The target is a DUF669 domain-containing protein.

Target sequence: MPIIVKVTEAEIQEPIPEGLYKATVIAVEESTGNFGDYLKFRFEIIDGEQKGVSRTLVASKKIKVSSTGKTSKLYGIIKALTKVEPVMDDDFDVESLKGKACQILVKNGPTKDGITYQNITDVMPL

Starting minibinder sequence: DDVSDEIEDFALRNGPLKTIVDFALSLYRERGVSREEIEEALRDFFELVVDDEEFLKKVLKEFRSQ

Folding the sequences together gives this model.
């Protein structure tokens, strides 16, 4: 039975150019959603003109590969940050990801009422 | 690239059945993603995250009806 949660308002931040940025994980937090507990990753850009800007990425706690070969978001995040294939359905200490470096791809999401929200659409190894 | 990642991000941040279906419709109507790609992404999202076949059937039925 899904847990009923409030609709989370998007955080409005000044947009940065779309593209790849070197970043580190500065926070990992748990939250509760309709499909159980999930993780919120905060990435901080570490060089260039946008140094110090942070963006949040959410992922379910599932470490899985689907029947079509798609990986869950957390699977991909762990792989990119550790450069090692995660073990499916194993316990993994997500706190160990804090401080790890990566590249994040920032893209514009939907524009609504004149506001364009930006998302992290990919996390890649350095 | 990955429509299923977009659905996961939206669902984790937003919520219930109507919200998921409305987002899927916006991908079709506003972003021009094909219905076939959206349905495949919904199946992937449910397999990877939700693991609830009855709920998936309800979402797909509602999406297809609009």
């Amino acid at each position: 039975m899904p847990i009923i949660v409030k609709v989370t308002e998007a955080e409005i931040q000044e947009p940065i150019p779309e593209g790849l940025y070197k970043a580190t994980v500065i926070a990992v937090e748990e939250s509760t959603g309709n499909f159980g507990d999930y993780l919120k990753f905060r990435f901080e850009i570490i060089d260039g003109e946008q140094k110090g800007v942070s963006r949040t990425l959410v992922a379910s706690k599932k470490i899985k590969v689907s029947s079509t070969g798609k990986t869950s978001k957390l699977y991909g995040i762990i792989k990119a940050l550790t450069k090692v294939e995660p073990v499916m359905d194993d316990d993994f200490d997500v706190e160990s990801l804090k401080g790890k470096a990566c590249q994040i791809l920032v893209k514009n999401g939907p524009t609504k009422d004149g506001i364009t929200y930006q998302n992290i659409t990919d996390v890649m190894p350095l | 690239d990955d429509v299923s990642d977009e659905i996961e991000d939206f669902a984790l941040r937003n919520g219930p059945l109507k919200t998921i279906v409305d987002f899927a419709l916006s991908l079709y109507r506003e972003r021009g993603v094909s219905r076939e790609e959206i349905e495949e992404a919904l199946r992937d999202f449910f397999e990877l995250v939700v693991d609830d076949e009855e709920f998936l059937k309800k979402v797909l039925k509602e999406f297809r009806s609009q």

Every structure and binding effect described here comes from computed models of the complex, not from measurement.

## Mutant 1: positions 48, 49 and 50

L48→F, V49→I and V50→L, in the binder's third helix, are together predicted to be neutral. All three enlarge hydrophobic side chains, but neither this mutant nor the starting binder can be placed reliably on the target. The starting sequence remains the working design.

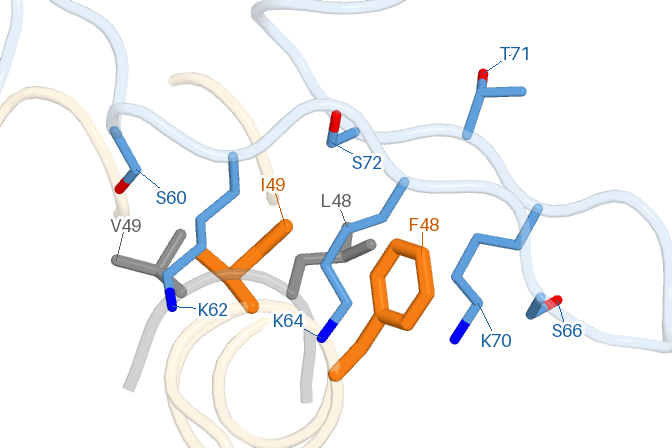
L48→F and V49→I, with old side chains in gray, new ones in orange and target residues, including K62, K64 and S72, in blue. In every panel, a dashed line is a polar contact in that particular model; the text follows the consensus of the predictions, so the two can differ.

## Mutant 2: positions 5 and 48

Pairing D5→N in helix 1 with L48→F leaves predicted binding about the same, and neither replacement is kept. The model does, however, show defined contacts. Binder N5 lies against target K73 and hydrogen-bonds to it and to the backbone of target T121. Binder F48 makes a backbone hydrogen bond to target K64 and nestles among target loop residues K64, V65, S66, K70, T71 and S72.

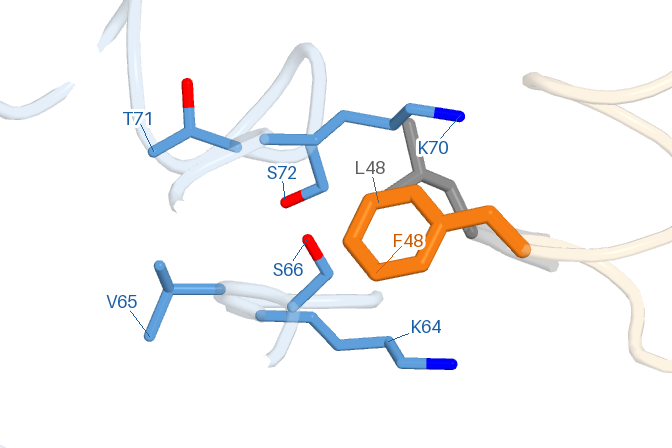
L48→F with target K64 to S66 and K70 to S72.

## Mutant 3: positions 12 and 44

With L12→F in helix 1 and D44→K in helix 3, the mutant is expected to be a weaker binder. One replacement adds bulk and the other reverses a charge, but without a dependable binding mode the cause stays open.

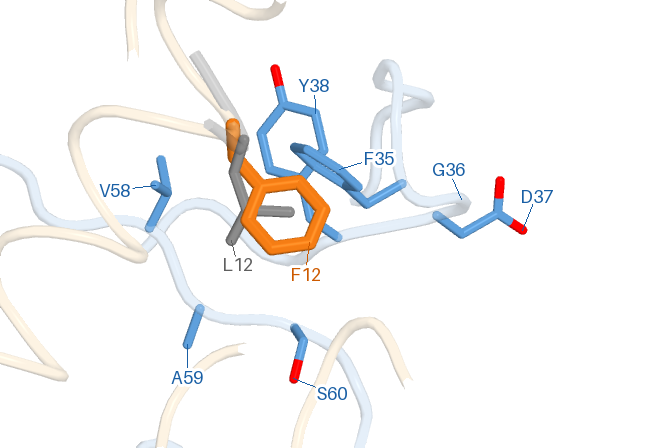
L12→F with target residues including F35, Y38 and V58.

## Mutant 4: position 13

R13→I, in helix 1, is predicted to be neutral and is set aside. The isoleucine only grazes target K6, E9 and Y38, probably burying too little surface to matter.

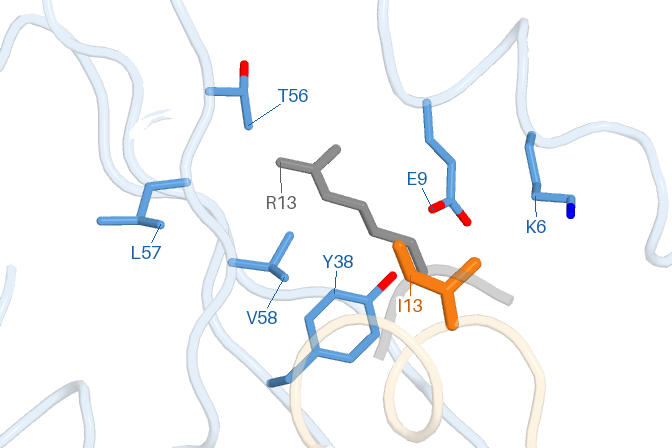
R13→I with target residues including K6, E9 and Y38.

## Mutant 5: positions 13 and 48

The combination of R13→E and L48→D is predicted to be deleterious. It makes the binder more negative and removes a hydrophobic side chain, though no trustworthy contacts show which change matters.

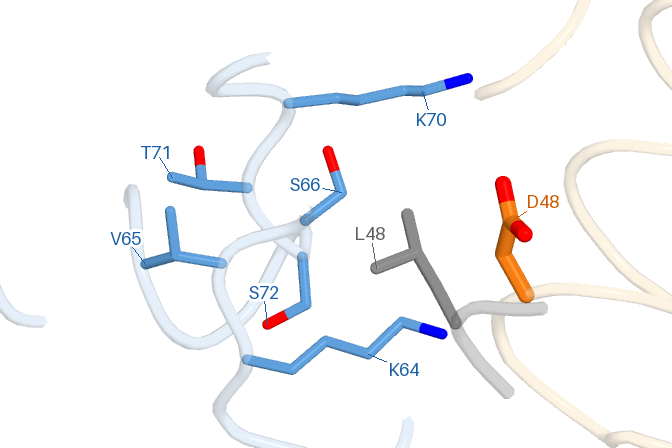
L48→D with target K64 to S66 and K70 to S72.

## Mutant 6: position 5

D5→N alone makes no appreciable difference to predicted binding and is not retained. The binder's placement remains uncertain, which suggests that the defined contacts of mutant 2 depend on F48.

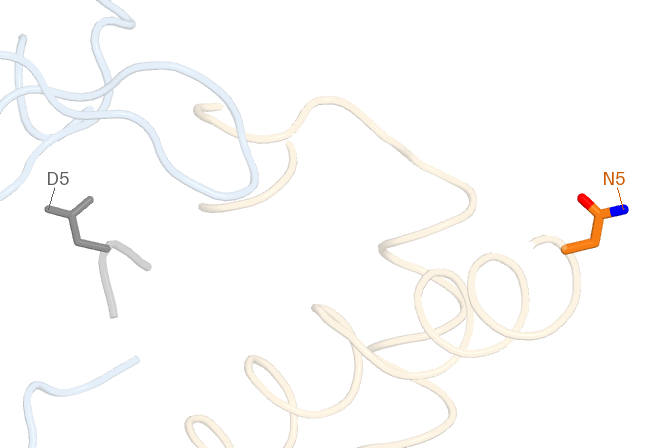
D5→N, with the old binder laid onto the new pose and no target residue near enough to draw.

## Mutant 7: position 50

V50→I is expected to be neutral. This conservative replacement adds a single carbon and leaves the binding mode unresolved, so the working design is unchanged.

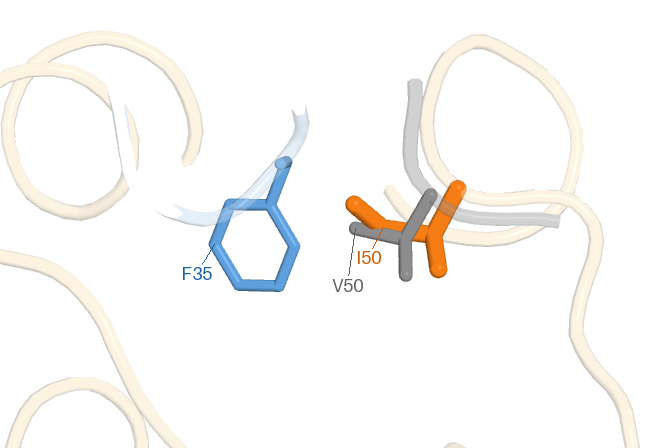
V50→I with target F35.

## Mutant 8: positions 5 and 48

A weaker binder is expected from D5→L together with L48→N. As in mutant 5, a polar side chain at binder position 48 accompanies a loss. Both mutants carry another replacement and neither docks convincingly, so the link is tentative.

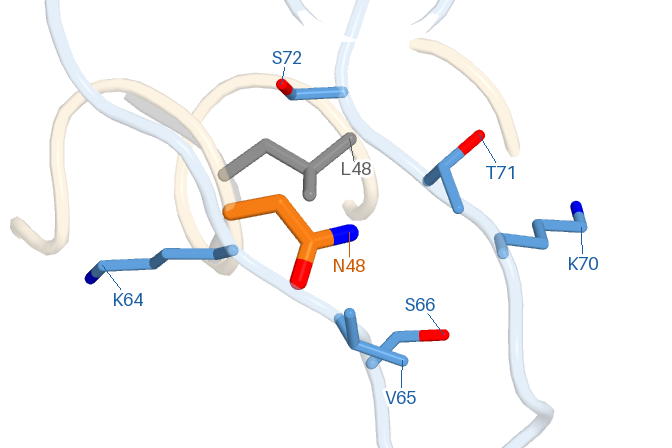
L48→N with target K64 to S66 and K70 to S72.

## Mutant 9: positions 9, 38 and 48

The mutant carrying D9→S, I38→V and L48→F is expected to be a much stronger binder and becomes the working design. The complex is now well defined. Binder S9, in helix 1, hydrogen-bonds to target K73, while binder V38, in helix 3, makes no lasting contact. Binder F48 again fits against target K64 to S66 and K70 to S72, with a backbone hydrogen bond to K64.

A broad aromatic ring plausibly suits this loop, whose lysines offer long aliphatic stems to pack against. Yet F48 is also present in the neutral mutants 1 and 2, so the gain belongs to the three replacements as a set.

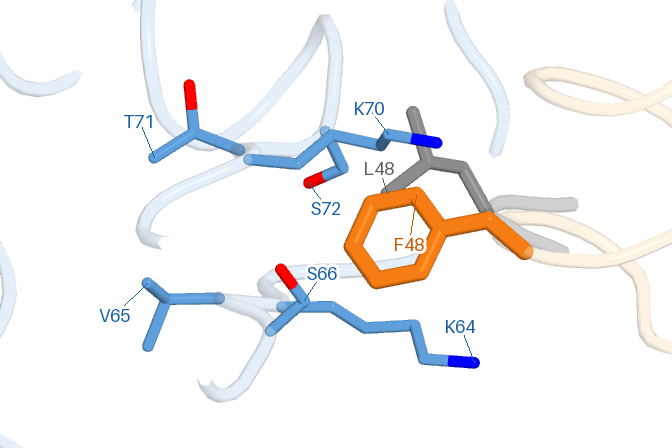
L48→F with target K64, V65, S66, K70, T71 and S72.

## Mutant 10: position 11

A11→L, in helix 1, is predicted to be strongly deleterious. In the working design the alanine rests against target F35, whereas with leucine the binder has no clear placement. The space beside that ring may be too tight for the larger side chain.

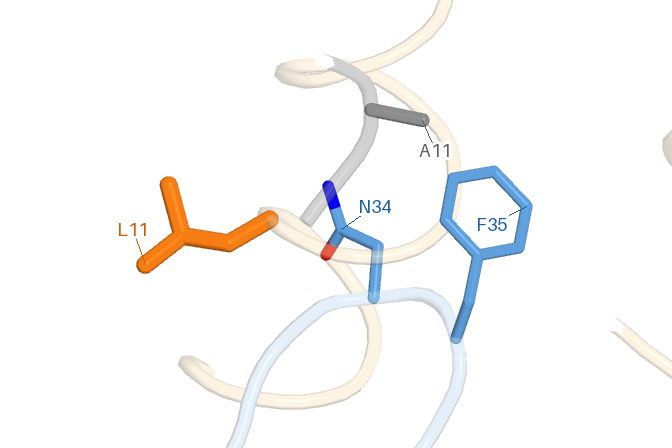
A11→L laid onto the earlier design's pose, with target N34 and F35.

## Mutant 11: positions 8, 36 and 48

Together, E8→Q, E36→K and F48→N are expected to give a much weaker binder. Beforehand, binder E8 hydrogen-bonds to the side chain and backbone of target S60 and leans on target K73. Binder F48 lies in the target loop around K64, and binder E36 has no consistent contact. The mutant loses this defined arrangement. Removing the ring or the charge on a hydrogen-bond acceptor could each be responsible.

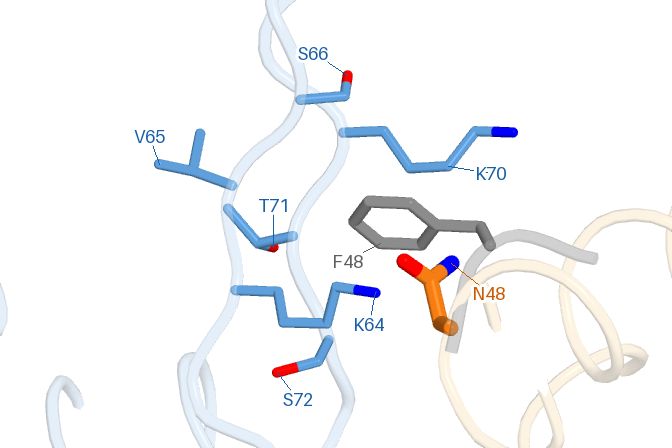
F48→N laid onto the earlier design's pose, with target K64 to S66 and K70 to S72.

## Mutant 12: position 50

V50→M is predicted to be beneficial and joins the working design. Valine only brushes target F35 and S60, while the longer, flexible methionine lies against target K62. Next door, binder D51 gains a salt bridge to target K64. These additions appear to outweigh the packing lost between binder A11 and target F35, and between binder F48 and target S72.

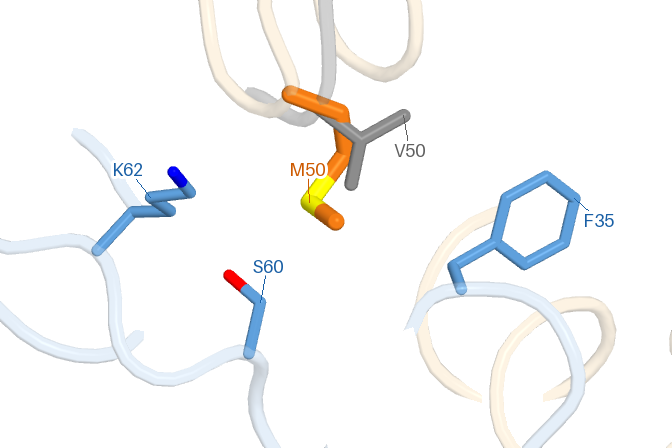
V50→M with target F35, S60 and K62.

## Mutant 13: positions 49 and 52

V49→Y with D52→M is predicted to be highly deleterious. Binder V49 sits against target K62 and S72 and makes a backbone hydrogen bond to target K64, while binder loop residue D52 merely skims target F35. The mutant no longer docks reliably. Tyrosine may be too bulky for the valine's site, although a cost from D52→M cannot be excluded.

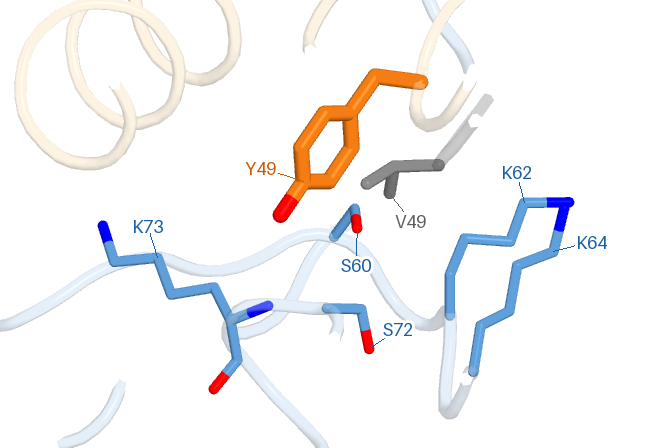
V49→Y laid onto the earlier design's pose, with target residues including K62, K64 and S72.

## Mutant 14: positions 5 and 17

A far weaker binder is expected when D5→N is combined with L17→R. Binder D5 lies against target K73, and binder L17, in helix 2, has no persistent target contact. After the replacements the binding mode is uncertain. Losing a negative charge near the lysine could hurt, or arginine could disturb the binder's own fold. D5→N is neutral in mutant 6, but that background has no defined interface to lose.

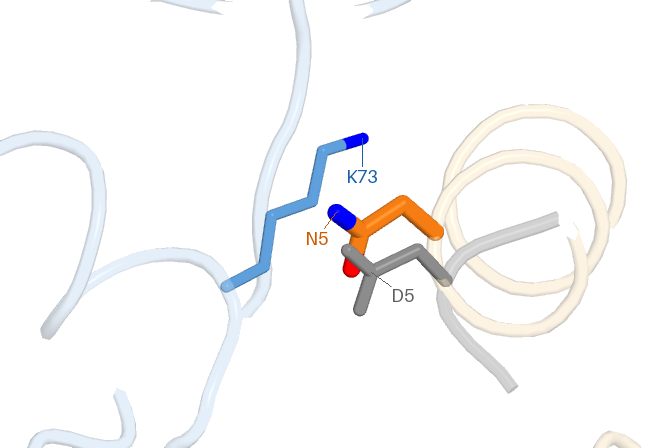
D5→N with target K73.

## Mutant 15: position 13

In the current working design, R13→I is predicted to be severely deleterious. The arginine packs against target V58, and with isoleucine the binder loses its settled position. A short, branched side chain may lack the necessary reach or suit the helix less well. The same replacement is neutral in mutant 4, so tolerance seen before an interface forms need not carry over.

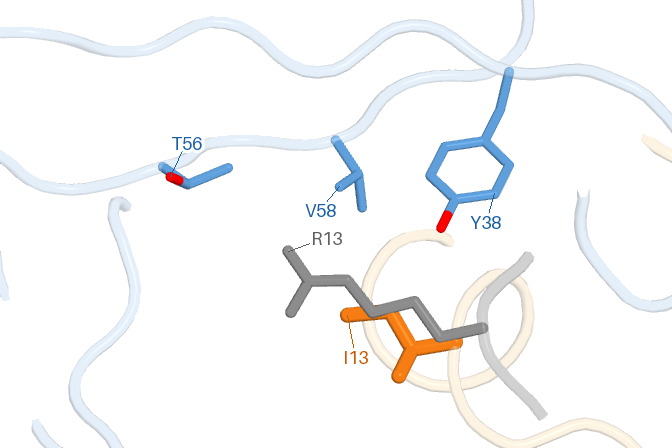
R13→I with target Y38, T56 and V58.

## Mutant 16: positions 16 and 54

With P16→E and E54→K, the mutant is expected to be a stronger binder, and both replacements are carried forward. The contacts do not explain the gain. Binder loop position 16 has only a glancing contact with target N34 before and after, and binder position 54, in helix 4, has no stable contact in either form.

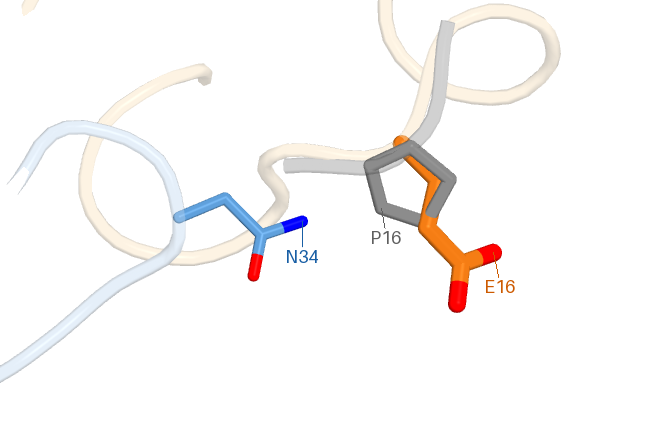
P16→E with target N34.

## Mutant 17: position 50

The reversion M50→V is predicted to be neutral, so the working design keeps methionine. Binder position 50 trades its packing against target K62 for target F35, which binder A11 also touches again. Meanwhile, binder E8 loses a hydrogen bond to target S60, and binder D51 loses its salt bridge to target K64. These changes seem to balance here, suggesting that methionine's advantage in mutant 12 depends on the surrounding sequence.

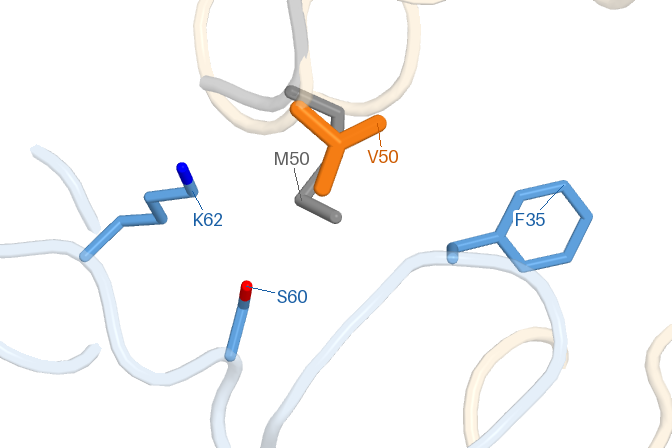
M50→V with target F35, S60 and K62.

## The resulting design

The best design overall is mutant 16, which carries D9→S, P16→E, I38→V, L48→F, V50→M and E54→K. It is expected to be a much stronger binder than the starting sequence, and its interface is predicted with confidence.

Final sequence: DDVSDEIESFALRNGELKTIVDFALSLYRERGVSREEVEEALRDFFEFVMDDEKFLKKVLKEFRSQ

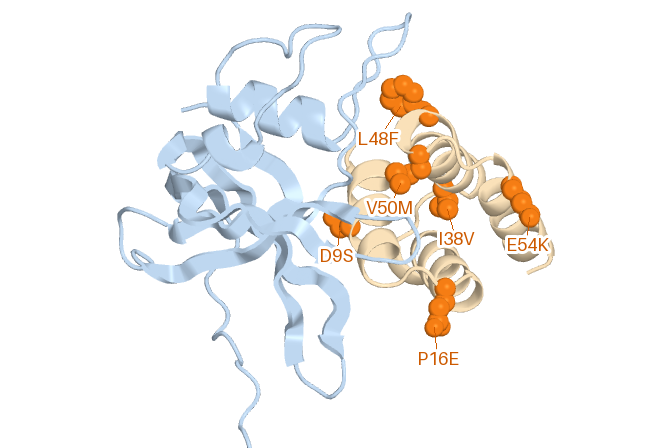
The whole final complex, with the target in pale blue, the binder in pale orange and side chains that differ from the start as orange spheres.

## What the predictions favor

The predictions favor a binder that holds the target's lysine-rich loop with helix 3. An aromatic F48 and a compact, hydrophobic V49 pack there, and both make backbone hydrogen bonds to target K64. On either side, the binder's acidic D44 and D51 form salt bridges with target K70 and K64, respectively. Binder position 50 accepts methionine against target K62 or, in the final background, valine against target F35.

Along binder helix 1, the models favor acidic or small polar side chains at D5, E8 and S9 around target K73, with E8 also bonding to target S60. Binder L12 supplies a hydrophobic contact with target Y38, V58, A59 and S60, and the long side chain of binder R13 reaches target V58. Elsewhere, the binder's hydrophobic I20, F46 and F55 gather around target F35, and binder G15 makes a backbone hydrogen bond to target N34, although these four positions are never varied. Binder E16 and K54 are favored as a pair, for reasons the contacts leave unclear.

Once this interface is in place, the predictions argue most directly against leucine at binder position 11 and isoleucine at 13. They also discourage a small polar residue at 48, a large ring at 12 or 49, and loss of the negative charge at 5, 8 or 44, but those warnings come from combined replacements and are less certain.